Q: The target is a bacterial HEPN domain-containing protein: MNVQHRDLAAGRWQSFPLMVQLANVGSEVERALVWRAKNNSEYSRLALERALELLGLTISDPRHRHRLAELTRLREVLLDYFVGDNQFGSTDSNWRNYFYGFSYAAALIRQAAEKS

The starting binder is an antibody Fv: VH: EVQLVESGGGLVQPGGSLRLSCAASGFTFSKYSMNWVRQAPGKGLEWVGEIENALFKSTTHYAESVKGRFTISRDDSKNSLYLQMNSLKTEDTAVYYCARLPYLDLPYFFYYNLEGPWGQGTTVTVSS VL: DIVMTQTPLSLSVTPGQPASISCKSSQSLDSPFLPKTLNWVLQKPGQSPQRLIYEVSNRDSGVPDRFSGSGSGTDFTLKISRVEAEDVGVYYCMQSYMLITFGQGTKLEIK

Backbone model:
């Protein structure tokens, strides 16, 4: 991570609650799922890389250190599913179900902020 | 004032190359994904491709019609976006716009959902 | 790739009358994980494109309230309640769900 990237990411990303951070991770996971379903492994991998970059910022956020085991496990299971042998047995439905609540909450938060 | 200004258009023969530039001002260029969109004479808009910001490692995506022939790059220190066009074909004749479009913005970070500005366009003519 | 199909491709309207433009996508644009990814863009004669509507139904700043967008799934509509002379130009729908694609455009003229 270069200095410019680190400064921008740390400042703005840390202004978001965990649910919004994970909703953005979930958006990229959804893009990875959709591209994979269309047999476009290149664009699926690029979406996964975006998801992992965002998750890395969340893992580095000191407000969430009490959830570090969960967040690092999430990263491990994502890699297993998209790049590895799927030893954890994930499905597309599992990922959509995991992220749904975060995405819903983030949409409500964003809608409220746009009205102010 | 937020501005995008394209340059580098011109006349080129089929099989030739041309490099377009886009100078950005009035916003923090390095935060945004940037796009090229083209419009052939008398035709509609066609997305050419995009480049992500440095957070996403400046990864590029291209329309199938230009993939392998066109390369998008950026220089955040110069607030500049580039389009390298190789192996040009007559169907690449168009006005080329640079634009800030919302595709790769963070979907729940609402100010990344801004579209605009679009530049004024630069004309590329591929003719023998 | 997601194909966006607009109808009609040309529309001639008496000032003060309504206009309606349909846009259909080749697959659903609905997702609980992403904002709605359907936009409407206007290119007035001799000008660069400008966005009118984002996320199906939200007007951009400065867009008159006579413009409204609606739809879900694969079917989207732009309506102009009372067409004015300044509304002439070409209207495009644009999806940003998977890459970016534009509809063919609908040319609006005053008759």
């Amino acid at each position: 991570m270069n200095v410019q990237h680190r400064d921008l990411a740390a400042g703005r990303w840390q202004s978001f609650p965990l649910m919004v951070q994970l909703a953005n991770v979930g958006s990229e996971v959804e893009r990875a799922l959709v591209w994979r379903a269309k047999n476009n492994s290149e664009y699926s991998r690029l979406a996964l890389e975006r998801a992992l970059e965002l998750l890395g910022l969340t893992i580095s956020d000191p407000r969430h250190r009490h959830r570090l085991a969960e967040l690092t496990r999430l990263r491990e299971v994502l890699l297993d599913y998209f790049v590895g042998d799927n030893q954890f047995g994930s499905t597309d439905s599992n990922w959509r179900n995991y992220f749904y609540g975060f995405s819903y909450a983030a949409a409500l938060i964003r809608q409220a902020a746009e009205k102010s | 004032e937020v501005q995008l200004v394209e340059s580098g258009g011109g006349l080129v023969q089929p099989g030739g190359s041309l490099r377009l530039s886009c100078a950005a001002s009035g916003f923090t260029f390095s935060k945004y994904s940037m796009n090229w969109v083209r419009q052939a004479p008398g035709k509609g808009l066609e997305w050419v491709g995009e480049i992500e910001n440095a957070l996403f490692k400046s990864t590029t995506h291209y329309a199938e019609s230009v993939k392998g022939r066109f390369t998008i790059s950026r220089d955040d220190s110069k607030n500049s976006l580039y389009l390298q066009m190789n192996s040009l074909k007559t169907e690449d004749t168009a006005v080329y716009y640079c634009a800030r479009l919302p595709y790769l913005d963070l979907p729940y970070f609402f100010y990344y959902n801004l579209e605009g500005p679009w530049g004024q366009g630069t004309t590329v003519t591929v003719s023998s | 790739d997601i194909v966006m199909t607009q109808t009609p491709l040309s529309l001639s309207v008496t000032p003060g009358q309504p206009a309606s433009i349909s846009c259909k996508s080749s697959q659903s644009l609905d997702s609980p994980f992403l904002p709605k990814t359907l936009n409407w863009v206007l290119q007035k004669p001799g000008q660069s494109p400008q966005r009118l509507i984002y996320e199906v139904s939200n007007r951009d700043s400065g867009v008159p309230d006579r413009f409204s967008g609606s739809g879900s799934g694969t079917d989207f509509t732009l309506k102009i309640s009372r067409v004015e002379a300044e509304d002439v130009g070409v209207y495009y729908c644009m999806q940003s769900y998977m890459l970016i694609t534009f509809g063919q455009g609908t040319k609006l003229e005053i008759k």

Where do they meet?

A: On a largely helical surface that mixes hydrophobic residues, such as Trp13, Leu54 and Phe99, with charged ones, such as Arg31, Arg50 and Arg110. All structures and outcomes here are computed, not measured. Binder residues carry H: or L: for the heavy or light chain, target residues have no prefix, and each chain is numbered sequentially. The reference is the best design so far.

Q: Could L:Y97F boost binding to the target?

A: No, predicted binding stays about level, so the reference stands. In CDR-L3, L:Tyr97 only grazes Glu30, Arg31 and Val34. Phenylalanine makes a backbone hydrogen bond to Arg31, and the missing hydroxyl seems to matter little.

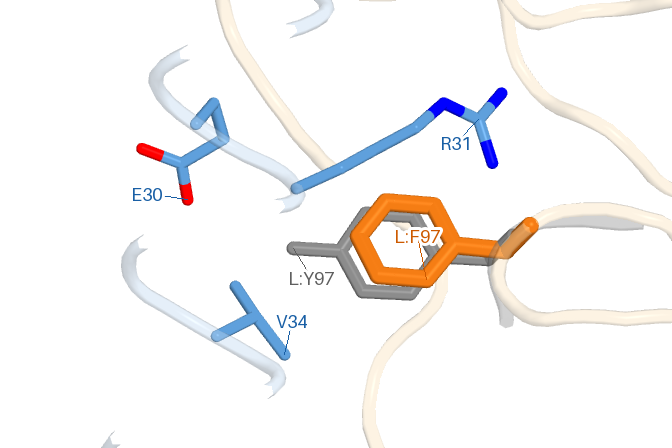
L:Y97F beside Glu30, Arg31 and Val34, with the old side chain gray, the new one orange and target residues blue. Here and below, any dashes link polar atoms that lie close in one sampled model; the description keeps to bonds found in a majority of the models.

Q: Which way does L:F33R shift affinity?

A: Downward; affinity is expected to drop sharply. In CDR-L1, L:Phe33 rests against Glu30, Arg96, Phe99 and Tyr100, with a backbone hydrogen bond to Ser27. The arginine design cannot be placed reliably, so repulsion from Arg96 is only a possible cause.

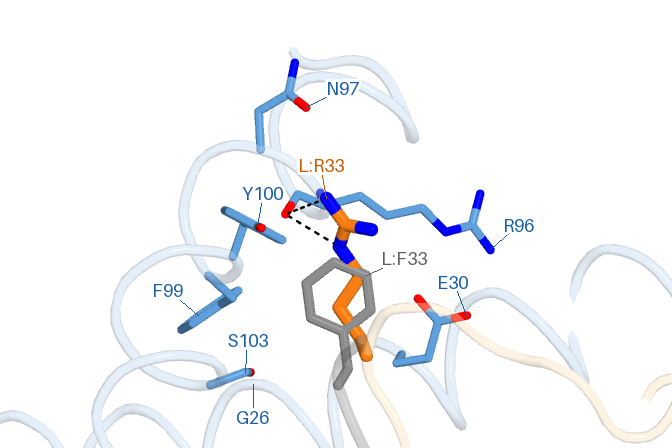
L:F33R among Glu30, Arg96, Phe99 and Tyr100.

Q: Does H:F56L leave the target bound more firmly than the reference does?

A: No, less firmly, by prediction. H:Phe56 in CDR-H2 lies against Arg50 and Leu54. Leucine may be a poor substitute for its flat ring, though there is no dependable structure to confirm this.

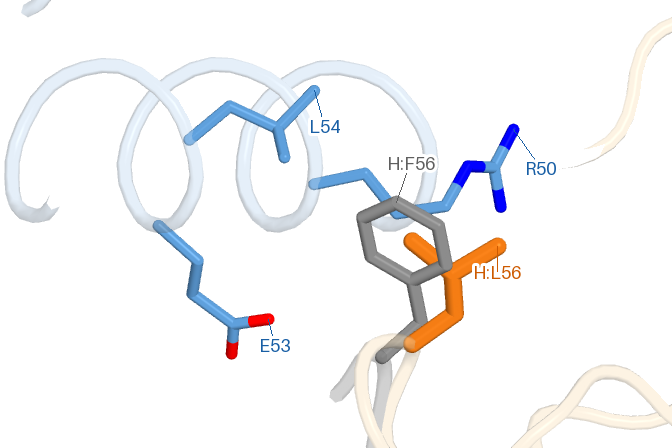
H:F56L near Arg50, Glu53 and Leu54.

Q: Does the H:Y108K + L:L99G design improve on the reference?

A: No, predicted binding declines. H:Tyr108 in CDR-H3 contacts Ala23, Asn24, Ala106 and Ala107, while L:Leu99 in CDR-L3 meets Trp35 and Tyr43. Both mutations plausibly sacrifice hydrophobic packing, but the new arrangement is uncertain and their effects cannot be separated.

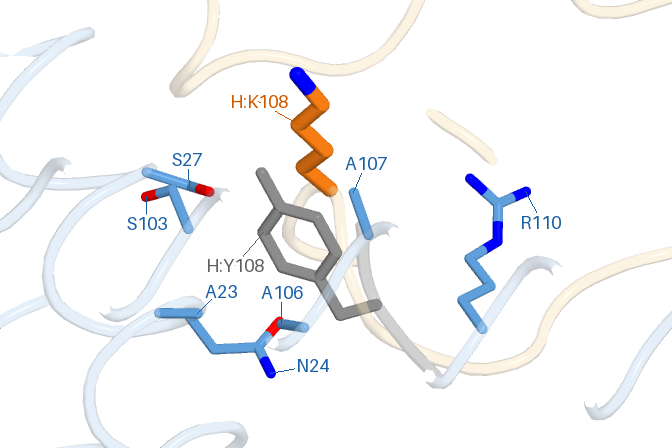
H:Y108K laid onto the earlier design's pose, near Ala23, Asn24, Ala106 and Ala107.

Q: Is L:F33N deleterious to binding?

A: No, it is predicted to be highly advantageous, and this design becomes the reference. Asparagine keeps the Ser27 backbone bond and the Phe99 contact. In place of the ring's other packing, it hydrogen-bonds to Ser103 and to the backbones of Arg96 and Tyr100. A compact amide apparently satisfies polar groups that a phenyl ring can only cover. Elsewhere, H:Leu106 gains contact with Asn24, and L:Ser31 with Glu30.

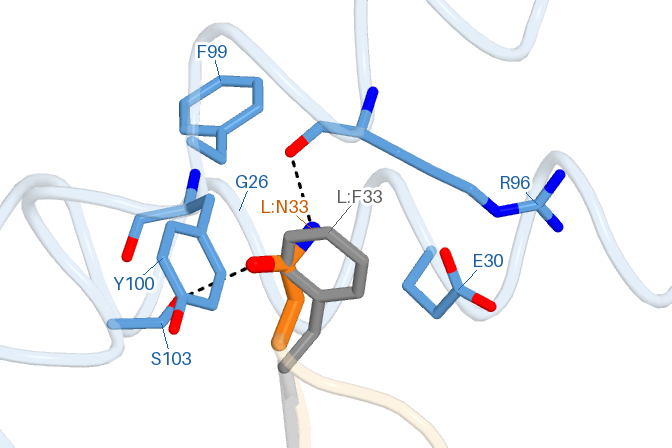
L:F33N among Arg96, Phe99, Tyr100 and Ser103.

Q: Could H:F56E strengthen binding?

A: No, it is expected to weaken binding greatly. Glutamate forms a salt bridge with Arg50 but gives up the ring's contacts with Glu53 and Leu54. The binder shifts, and H:Tyr103 loses its backbone hydrogen bond to Arg31. A charge pair seems insufficient to replace the packing here.

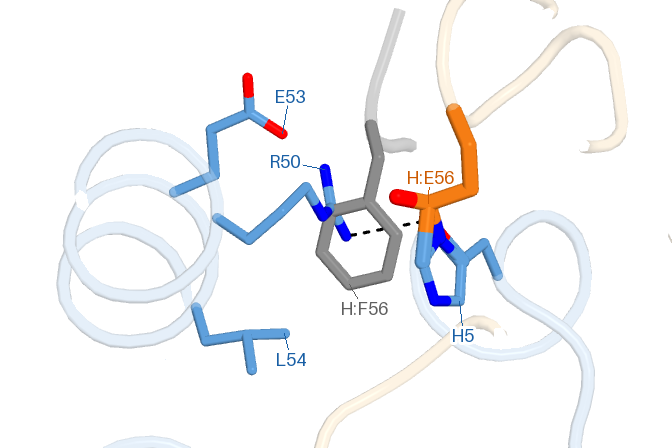
H:F56E near Arg50, Glu53 and Leu54.

Q: In which direction does L:N33Q + L:Y54K move affinity?

A: Downward; modelled affinity falls. Glutamine retains the bonds to Ser27 and Arg96 but not those to Tyr100 and Ser103, suggesting that the extra methylene misplaces the amide. In the framework, L:Tyr54 skims Glu114, whereas lysine finds no lasting partner. Either mutation could contribute.

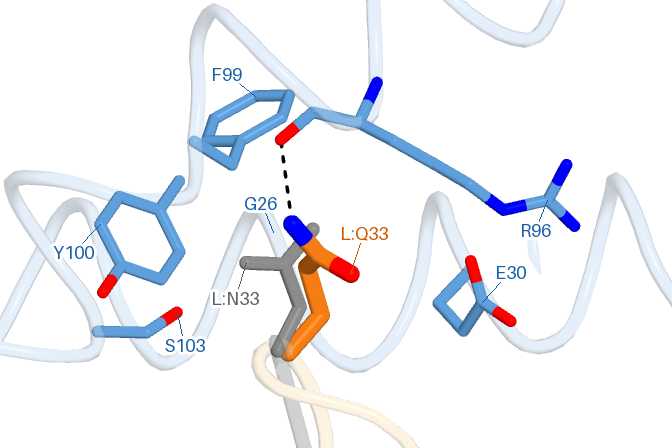
L:N33Q among Glu30, Arg96, Tyr100 and Ser103.

Q: Is the target held more firmly with H:Y108N + L:L34N?

A: No, far less firmly in the model. H:Asn108 makes only glancing contacts, where tyrosine spans Ala23, Asn24, Ser103, Ala106 and Ala107. In CDR-L1, L:Asn34 gains a hydrogen bond to Ser27 but loses leucine's packing against Glu30 and Arg31, and the binder moves. Lost nonpolar surface at either position may be responsible.

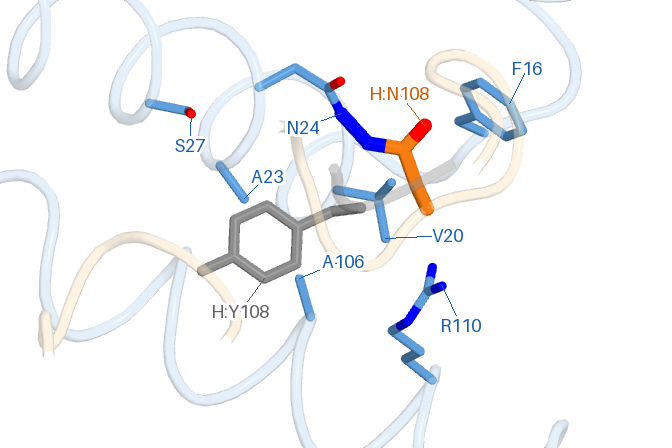
H:Y108N near Phe16, Ala23, Asn24, Ala106 and Arg110.

Q: Compared with the reference, does H:F109Y + L:N33F bind better?

A: No, predicted binding declines steeply. H:Phe109 in CDR-H3 nestles against Arg12, Trp13 and Phe16, while tyrosine there has no stable contact. Restoring L:Phe33 removes the hydrogen bonds to Arg96, Tyr100 and Ser103. The earlier single mutation suggests this reversal is costly in itself, leaving the tyrosine's share unclear.

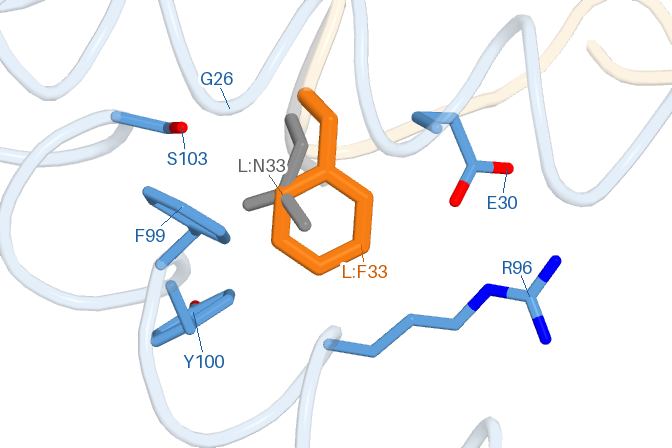
L:N33F among Arg96, Phe99, Tyr100 and Ser103.

Q: Is H:F56D + H:P107F harmful to binding?

A: Yes, it is predicted to be very harmful. The binder repositions, with H:Asp56 pairing with Arg6 instead of covering Arg50, Glu53 and Leu54. In CDR-H3, H:Pro107 touches Ser27 and makes a backbone hydrogen bond to Arg110; phenylalanine merely brushes Asn24. Proline may help shape the loop, but this pair does not isolate its role.

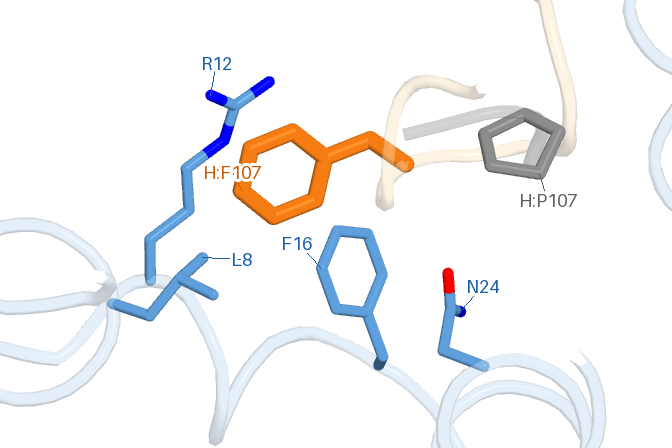
H:P107F near Arg12, Phe16 and Asn24, with the old binder laid onto the new pose.

Q: Could H:K31D + H:F56E boost binding?

A: No, it is predicted to reduce binding. In CDR-H1, H:Lys31 sits near the similarly charged Arg12. Aspartate removes that mismatch but makes no consistent contact in the shifted complex. H:Glu56 still touches Arg50, yet loses Glu53 and Leu54 and approaches the negative Glu28. Given its effect alone, H:F56E is the likelier cause.

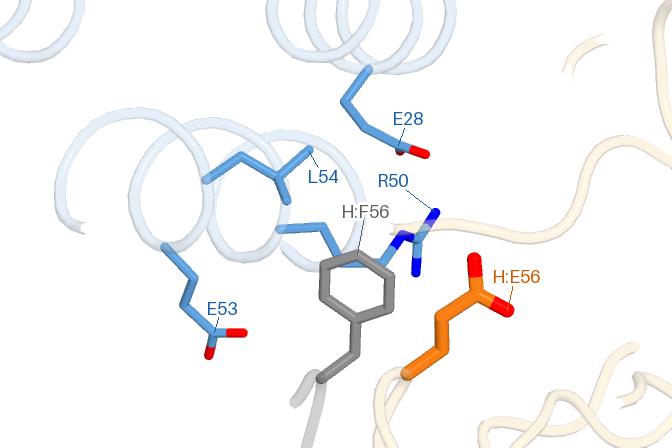
H:F56E near Glu28, Arg50, Glu53 and Leu54.

Q: Which way does affinity go with H:K31D + L:N58K?

A: Upward; predicted affinity rises, and both mutations join the reference. H:Asp31 now lies against Arg12 and forms a salt bridge, replacing lysine's like-charge pairing. In CDR-L2, L:Asn58 has no regular target partner, whereas lysine forms a salt bridge with Glu114, despite nearby Arg110. Better charge matching probably explains the gain, though neither mutation can be credited alone.

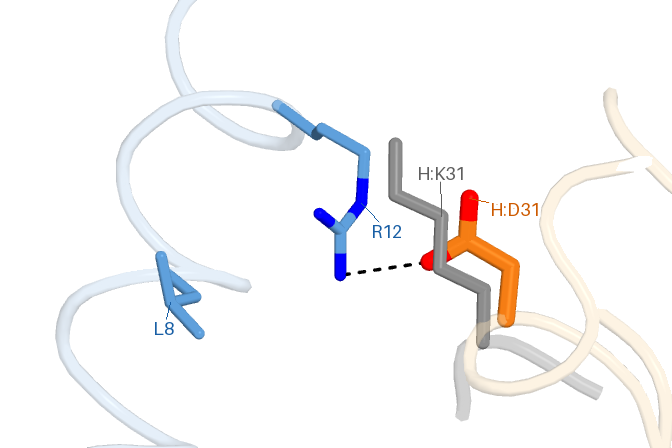
H:K31D beside Leu8 and Arg12.

Q: Does H:L55K + H:L104E give a firmer hold on the target?

A: No, a much looser one is expected. H:Leu55 in CDR-H2 contacts Ala9, Glu53 and Leu57, all of which lysine abandons. H:Leu104 in CDR-H3 lies along Arg31 and Arg50, but glutamate scarcely reaches Arg31 despite its opposite charge. The H:Asp31 salt bridge also disappears. One or both leucines probably help seat the heavy chain.

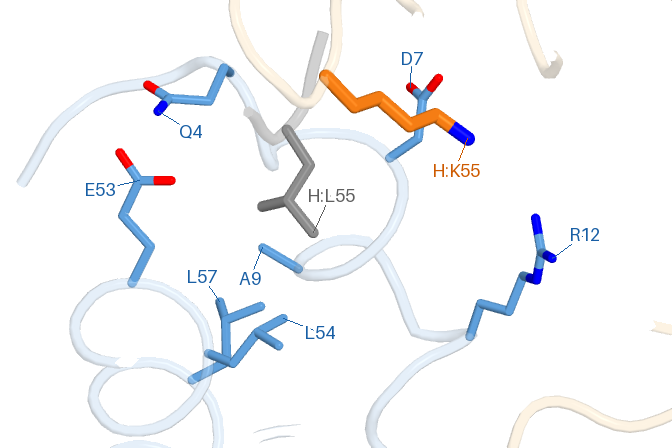
H:L55K near Ala9, Glu53 and Leu57.

Q: Does the L:P32N + L:S96R design have improved binding?

A: No, computed binding declines. The local contacts do not explain why: L:Asn32 meets Arg96 as proline does, and L:Arg96, like serine, hardly touches Arg31. Elsewhere, L:Ser31 loses a hydrogen bond to Glu30 and H:Leu55 leaves Ala9 and Glu53, so the effect may be indirect.

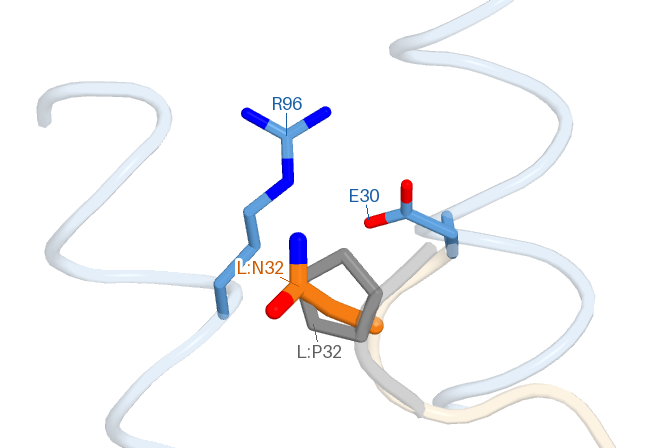
L:P32N beside the target's Glu30 and Arg96.

Q: Which design ranks highest overall?

A: The one carrying H:K31D + L:F33N + L:N58K, which has a confidently modelled interface and is predicted to bind far better than the start.

Its sequence is: VH: EVQLVESGGGLVQPGGSLRLSCAASGFTFSDYSMNWVRQAPGKGLEWVGEIENALFKSTTHYAESVKGRFTISRDDSKNSLYLQMNSLKTEDTAVYYCARLPYLDLPYFFYYNLEGPWGQGTTVTVSS VL: DIVMTQTPLSLSVTPGQPASISCKSSQSLDSPNLPKTLNWVLQKPGQSPQRLIYEVSKRDSGVPDRFSGSGSGTDFTLKISRVEAEDVGVYYCMQSYMLITFGQGTKLEIK

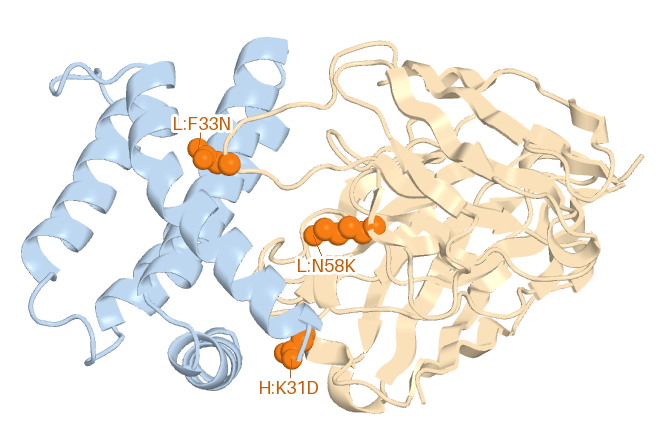
The whole final complex, with the target pale blue, the binder pale orange and side chains that differ from the start as orange spheres.

Q: What does this target want from a binder?

A: Most clearly, the predictions favor a short amide, L:Asn33, bonding to Ser103 and the Arg96 backbone. They also favor keeping the aromatic H:Phe56 against Arg50 and Leu54. Paired mutations give less direct support to the rings of H:Tyr108 and H:Phe109 and the nonpolar H:Leu55, H:Leu104, H:Pro107, L:Leu34 and L:Leu99. Around that packing, they favor the combination of an acid, H:Asp31, facing Arg12 and a base, L:Lys58, facing Glu114.

They disfavor larger side chains in place of L:Asn33, and trading hydrophobic packing for charge, even beside a target arginine.